# Nanobody mutations at an acyl carrier protein interface

Target, an acyl carrier protein from Betaproteobacteria: MTYEQFIEQIRNFIATRAKVQPQVIQADTPLIDSGYVDSLLLTELILFVEDLLGCNIDIDDFRISKFETIESIYQNYGHR

Starting binder, a nanobody (VHH): QVQLVETGGGLVQAGGSLRLSCATSGFTSNLWFMGWYRQAPGKERELVASIRWDGKTKYADSVKGRFTISRDNAKNTISLEMNSLKPDDTAVYYCNIRDLMDPDNNNWGQGTQVTVSS

A model of the two together, with the target as the first chain:
């Protein structure tokens, strides 16, 4: 999946669940500090990212800073 | 504030079994990563087993098939059942809970000594 496809998927996922317009969610939007992603949505987002990227996220691999923006999620868990 | 207390360590013969427990307080969420780490003298702390909020587990290759991590949400405890113990399992065992929303807060217990004699 391309980076642009990934951004669009995550944008729509977050916007739908946070009940905001998709355009407020950009690749560099601070997802947690802005309040769009709370602890419950974060657990759902983790599962969604695992499904999109085919990865496993566990205790030694997870840091909240890796989920700070859509860009940081891709950089840390994207195809490498 | 989250508090973690490990119990169940001790001296056991090789081939024996122990069950470690980690009592957690100040915690009511199912939204955490939880794990057991161990540290032998002169070695770095290593992950032994982990369990996620959704029940997914992971084990170090060295303990796979011998150790089982579980969580009892009703009792707020995390357990590590250790079977077929080997002298190489001798270490201080620590439970750890990682808060999803606190980037720098790794919650550790004081540790419990496990000693496996040959």

The target site combined a helical face, including S39, L42, T43, I46 and E50, with a stretch from I57 to I64, mostly loop, that mixed hydrophobic and charged side chains. All three nanobody CDR loops contacted it. Numbering is sequential along each chain.

All structures and effects on binding were computed, and none was tested experimentally. Each mutant was made from and compared with the baseline, the best design up to that point.

## 1. R52Y, L100V, P103M

Predicted affinity fell with R52Y, L100V and P103M. Binder R52 had formed a salt bridge with target E50, which tyrosine cannot make, while L100 and P103 had rested on target F62 and I64. The mutant could not be placed reliably, so its contacts were unknown.

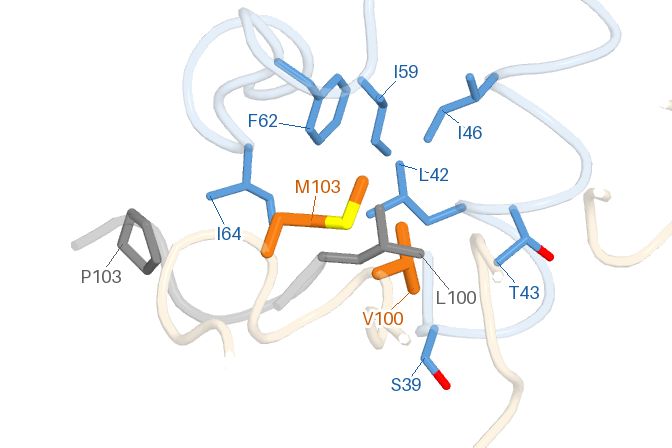
L100V and P103M near target I59, F62 and I64, with old side chains gray, new ones orange and target residues blue. The close-ups each come from a single predicted structure, whose polar contacts are dashed; only those that persist from model to model count as bonds in the text.

## 2. R98F

R98F in CDR3 was predicted to be tolerated but brought no gain, and was not kept. Arginine had hydrogen-bonded to the backbone of target I59 and F62, although close to positive target R63. Phenylalanine packed against I59 and F62, so nonpolar contact and reduced repulsion may have offset the lost bonds.

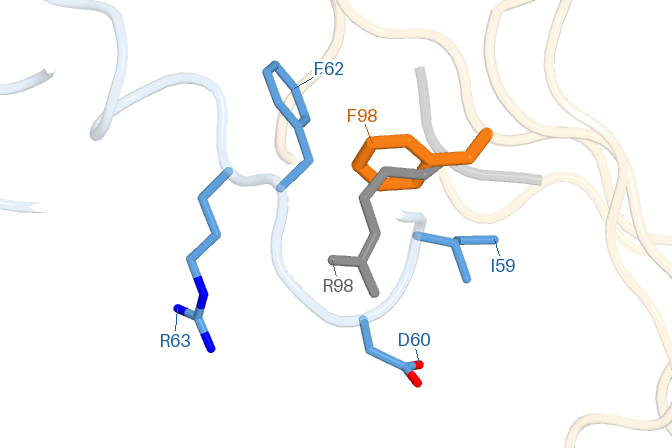
R98F beside target I59, F62 and R63.

## 3. N30I, W32Y, F33A

The CDR1 mutations N30I, W32Y and F33A were predicted to be advantageous and entered the baseline. Unlike asparagine, I30 settled against target S39 and L40, while position 32 still lacked a lasting contact. A33 gave up phenylalanine's broad contact with the target loop, but binder R52 and M101 gained packing on target I59 and I64, respectively. No single mutation could be credited.

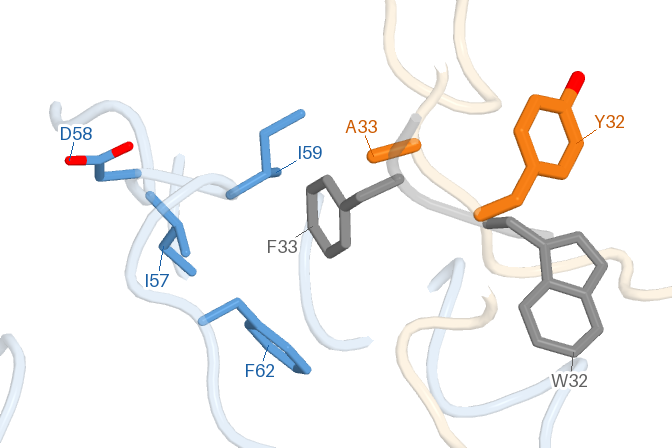
F33A and W32Y near target I57, D58, I59 and F62.

## 4. L31M, A33L, L100K

With L31M, A33L and L100K, the mutant was expected to be a much weaker binder. No dependable placement emerged. Binder L31 had lain against the target helix and L100 against target I59 and F62, a nonpolar patch that probably suited a charged lysine poorly.

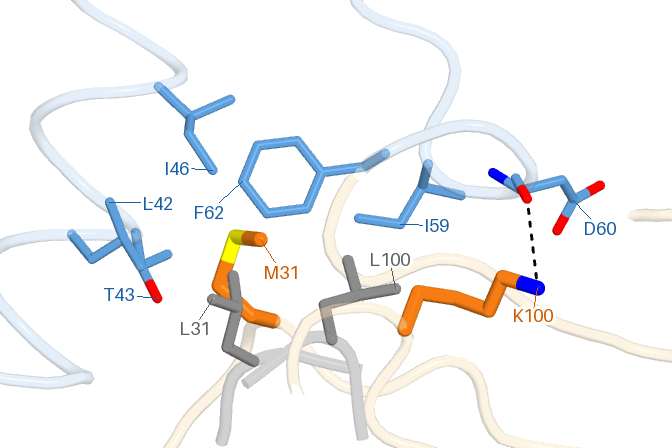
L31M and L100K near target L42, T43, I46, I59 and F62.

## 5. P103D

P103D alone raised predicted affinity and was carried forward. The baseline's proline no longer had a stable contact, whereas aspartate lay against target R63 and hydrogen-bonded to the backbone of target I64. That bond, perhaps helped by a negative charge near the arginine, plausibly explained the gain.

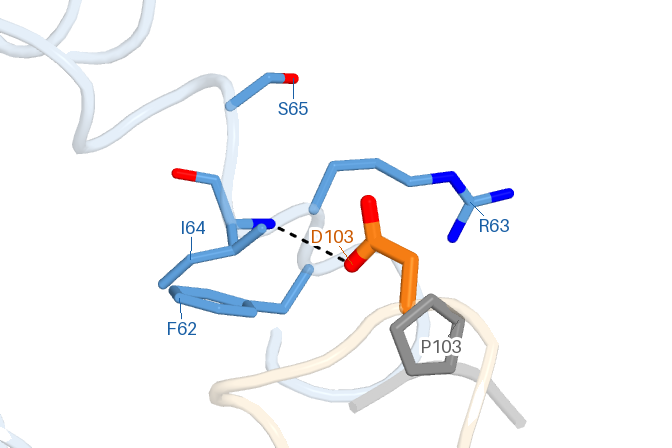
P103D beside target R63, I64 and S65.

## 6. L100V, D103S

Together, L100V and D103S were predicted to be damaging. The shorter V100 still reached target F62 but not I59, and S103 lost aspartate's hold on target R63 and I64. A new hydrogen bond from binder S50 to target D60 apparently did not compensate.

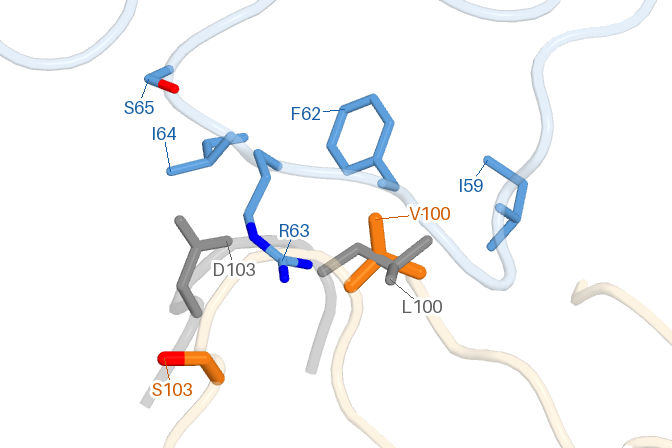
L100V and D103S near target I59, F62, R63 and I64.

## 7. I30L, L100V, D103F

I30L, L100V and D103F lowered predicted affinity. L30 kept target L40 but lost S39, while V100 this time retained both of leucine's partners. F103 still leaned on target R63, but lacked the negative charge and the bond to target I64, a possible source of the decline.

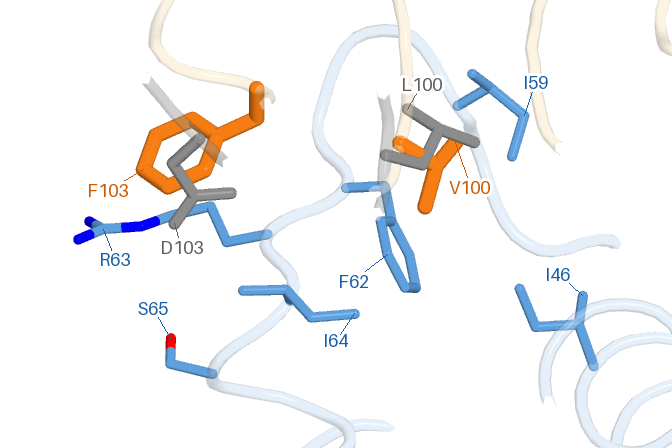
L100V and D103F near target I59, F62, R63 and I64.

## 8. K56E, K58E, D103E

A weaker binder was expected from K56E, K58E and D103E. Binder K58 had formed salt bridges with target D58 and D60, and glutamate instead put a like charge near D58, probably repelling it. Binder E56 lost the hydrogen bond to target N56, and E103 only grazed target R63 and I64.

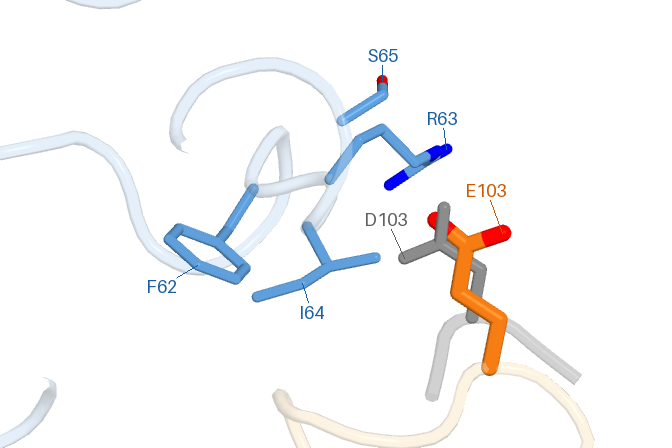
D103E beside target R63, I64 and S65.

## 9. L31F, R52S

Predicted affinity fell sharply with L31F and R52S. F31 touched the same helical residues as leucine, but S52 lost the salt bridge to target E50. Binder I30 also left target S39 and L40, and binder W53 left target I46. The missing charge pair, crowding by F31, or both may have loosened the fit.

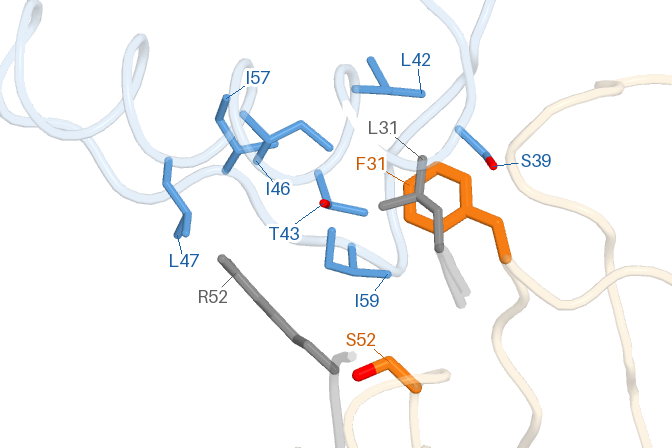
L31F and R52S near target L42, T43, I46 and I59.

## 10. L100W, D103V

The pair L100W and D103V was predicted to be damaging. Tryptophan spread across target I46 and the loop, but V103 made no lasting contact. Binder R52 and W53 came away from target I59, and K58 lost its bridge to target D60, suggesting that the large ring gained contact at its neighbors' expense.

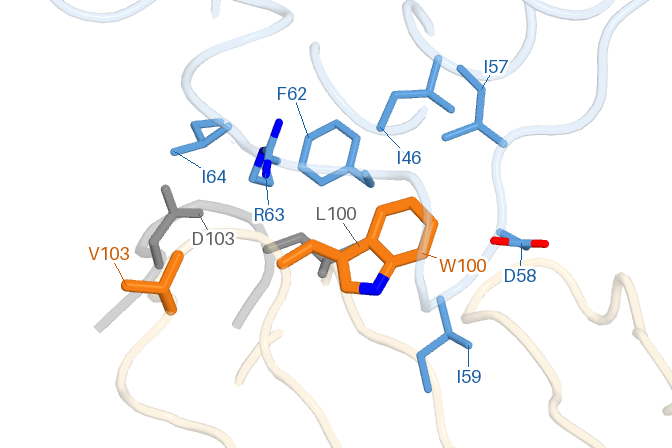
L100W and D103V near target I46, I59, F62 and R63.

## 11. R98H, L100R, D103E

R98H, L100R and D103E brought a large fall in predicted affinity. The nanobody shifted, with R100 lying on target S39 and T43 instead of hydrophobic I59 and F62, and binder I30 and L31 losing helix contacts. H98 kept the backbone bond to target I59 and E103 added bonds to target S65, apparently too little to offset the rearrangement.

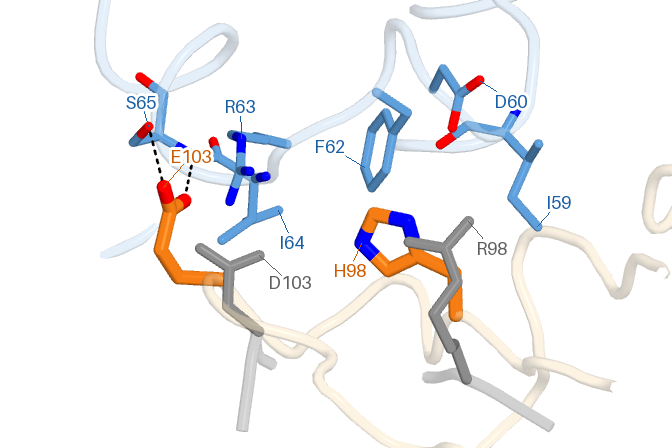
D103E and R98H near target I59, F62, R63, I64 and S65.

## 12. W53E, D54E, R98A

Combining W53E, D54E and R98A was predicted to be severely damaging. The mutant's position on the target was uncertain. Binder W53 had covered target T43, I46 and I59, a largely nonpolar surface unlikely to favor glutamate. Alanine also removed the hydrogen-bonding side chain of R98, whereas D54 had made little contact.

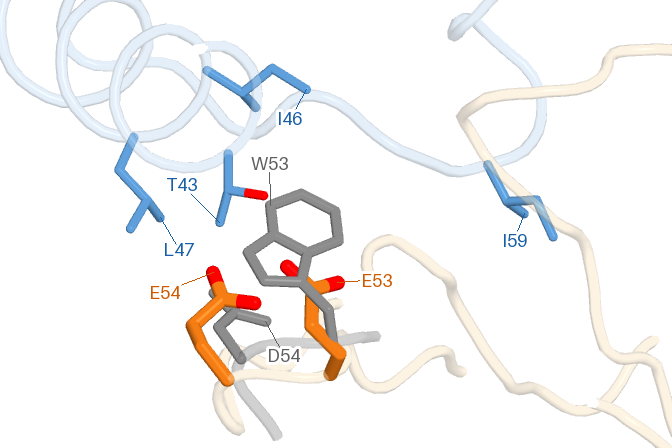
W53E and D54E near target T43, I46, L47 and I59.

## 13. W53V, D103Y

The mutant carrying W53V and D103Y was expected to be a far weaker binder. It had no reliable binding geometry. Valine may have been too small to replace tryptophan across the target's helix and loop, though losing aspartate beside target R63 could also have mattered.

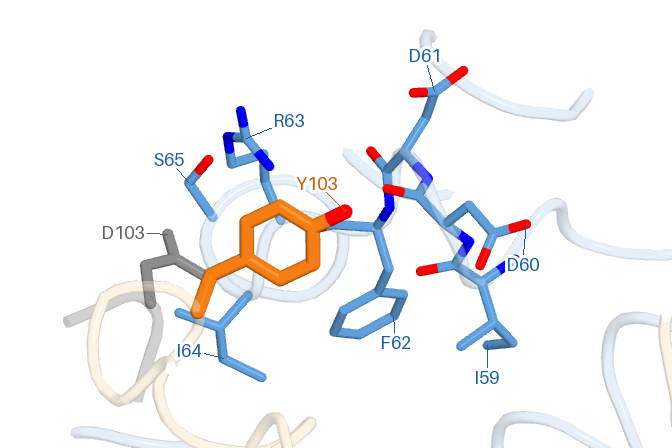
D103Y near target R63 and I64, with the mutant overlaid on the baseline's pose.

## 14. S29G, L31A

Predicted affinity rose greatly with S29G and L31A, and both joined the baseline. Position 29 made no stable contact before or after. L31 had pressed on target L42, T43 and I46, whereas alanine only brushed the helix, and binder M101 gained contact with target D38. These contacts did not readily explain so large a gain, although smaller residues may have eased the fit of CDR1.

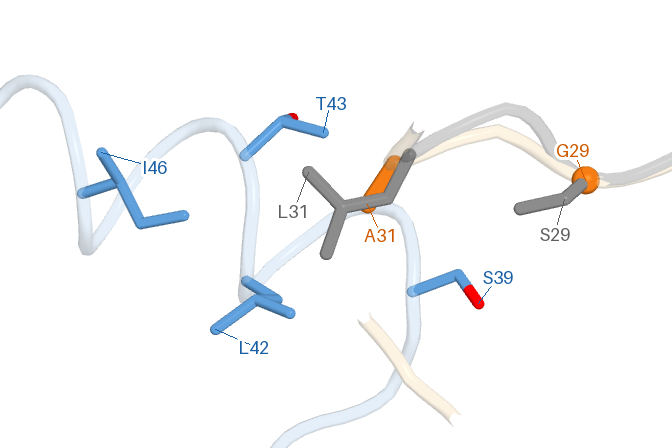
L31A and S29G near target S39, L42, T43 and I46.

## 15. S50Q, D54V, R98Q

S50Q, D54V and R98Q were predicted to be strongly damaging. Q50 lost serine's hydrogen bond to target D60. Q98 bonded to D60 instead of the backbone of target I59 and F62, and V54 met target T43. The new contacts seemed a poor substitute for the original bonds to the loop.

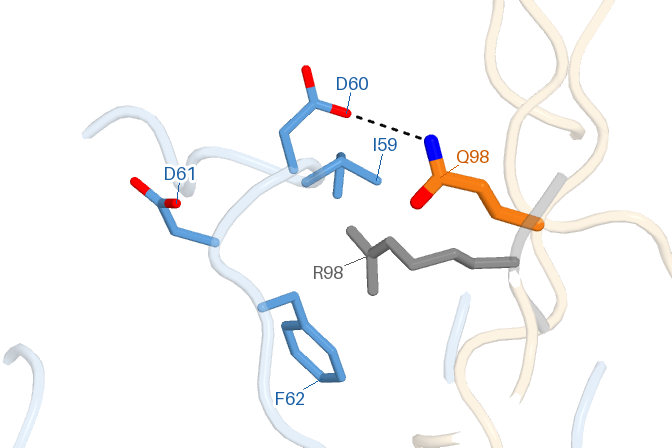
R98Q beside target I59, D60 and F62.

## 16. M34E

M34E left predicted affinity about level and was not adopted. Methionine had made no lasting contact, and glutamate only skimmed target I59. New contacts from binder Y32 to target I46 and I57 may have balanced losses elsewhere, including the bridge from binder K58 to target D60.

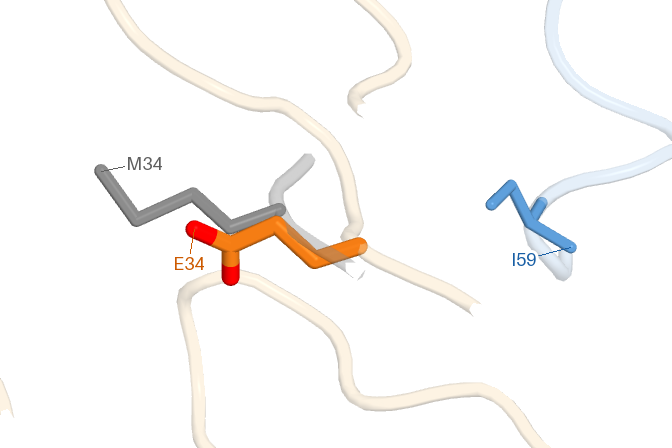
M34E near target I59.

## The best design

The best design carried S29G, N30I, L31A, W32Y, F33A and P103D, and was expected to be a much stronger binder than the starting nanobody. Its interface was modeled with confidence.

Final sequence: QVQLVETGGGLVQAGGSLRLSCATSGFTGIAYAMGWYRQAPGKERELVASIRWDGKTKYADSVKGRFTISRDNAKNTISLEMNSLKPDDTAVYYCNIRDLMDDDNNNWGQGTQVTVSS

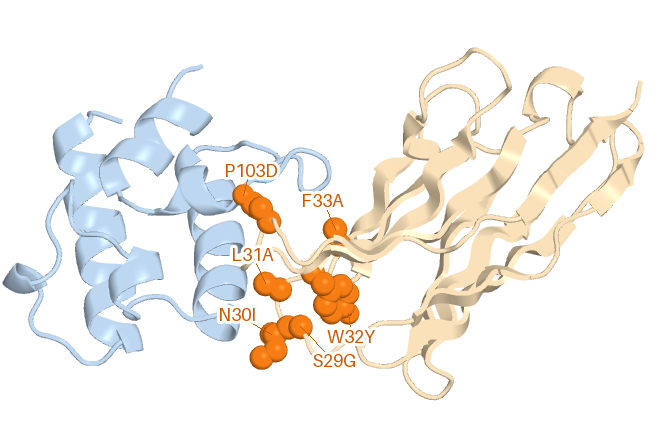
The final complex, with the target pale blue, the binder pale orange and side chains that differ from the start as orange spheres.

## What this target wanted from a binder

The predictions favored hydrophobic side chains across the helix and loop. The binder's large aromatic W53 spanned target T43, I46, L47 and I59, its medium-sized L100 covered target I59 and F62, and M101, never varied, lay against target I32, D38, S39 and L42.

Around these, the models favored complementary charges: binder R52 opposite target E50, K58 opposite target D58 and D60, and D103 beside target R63, bonded to the I64 backbone. The binder's small polar S50 bonded to target D60, and R98 to the loop backbone, although phenylalanine was tolerated at 98. In CDR1, the preferred combination had small residues at 29, 31 and 33 and isoleucine at 30.

The predictions argued against removing the positive charges at binder positions 52 and 58, shrinking or charging W53, placing charge or extra bulk at 100, and replacing D103. Those warnings came from combined mutations, and P103D was the only gain isolated to one residue. Extra contacts at one position were a poor guide to predicted affinity when others were lost.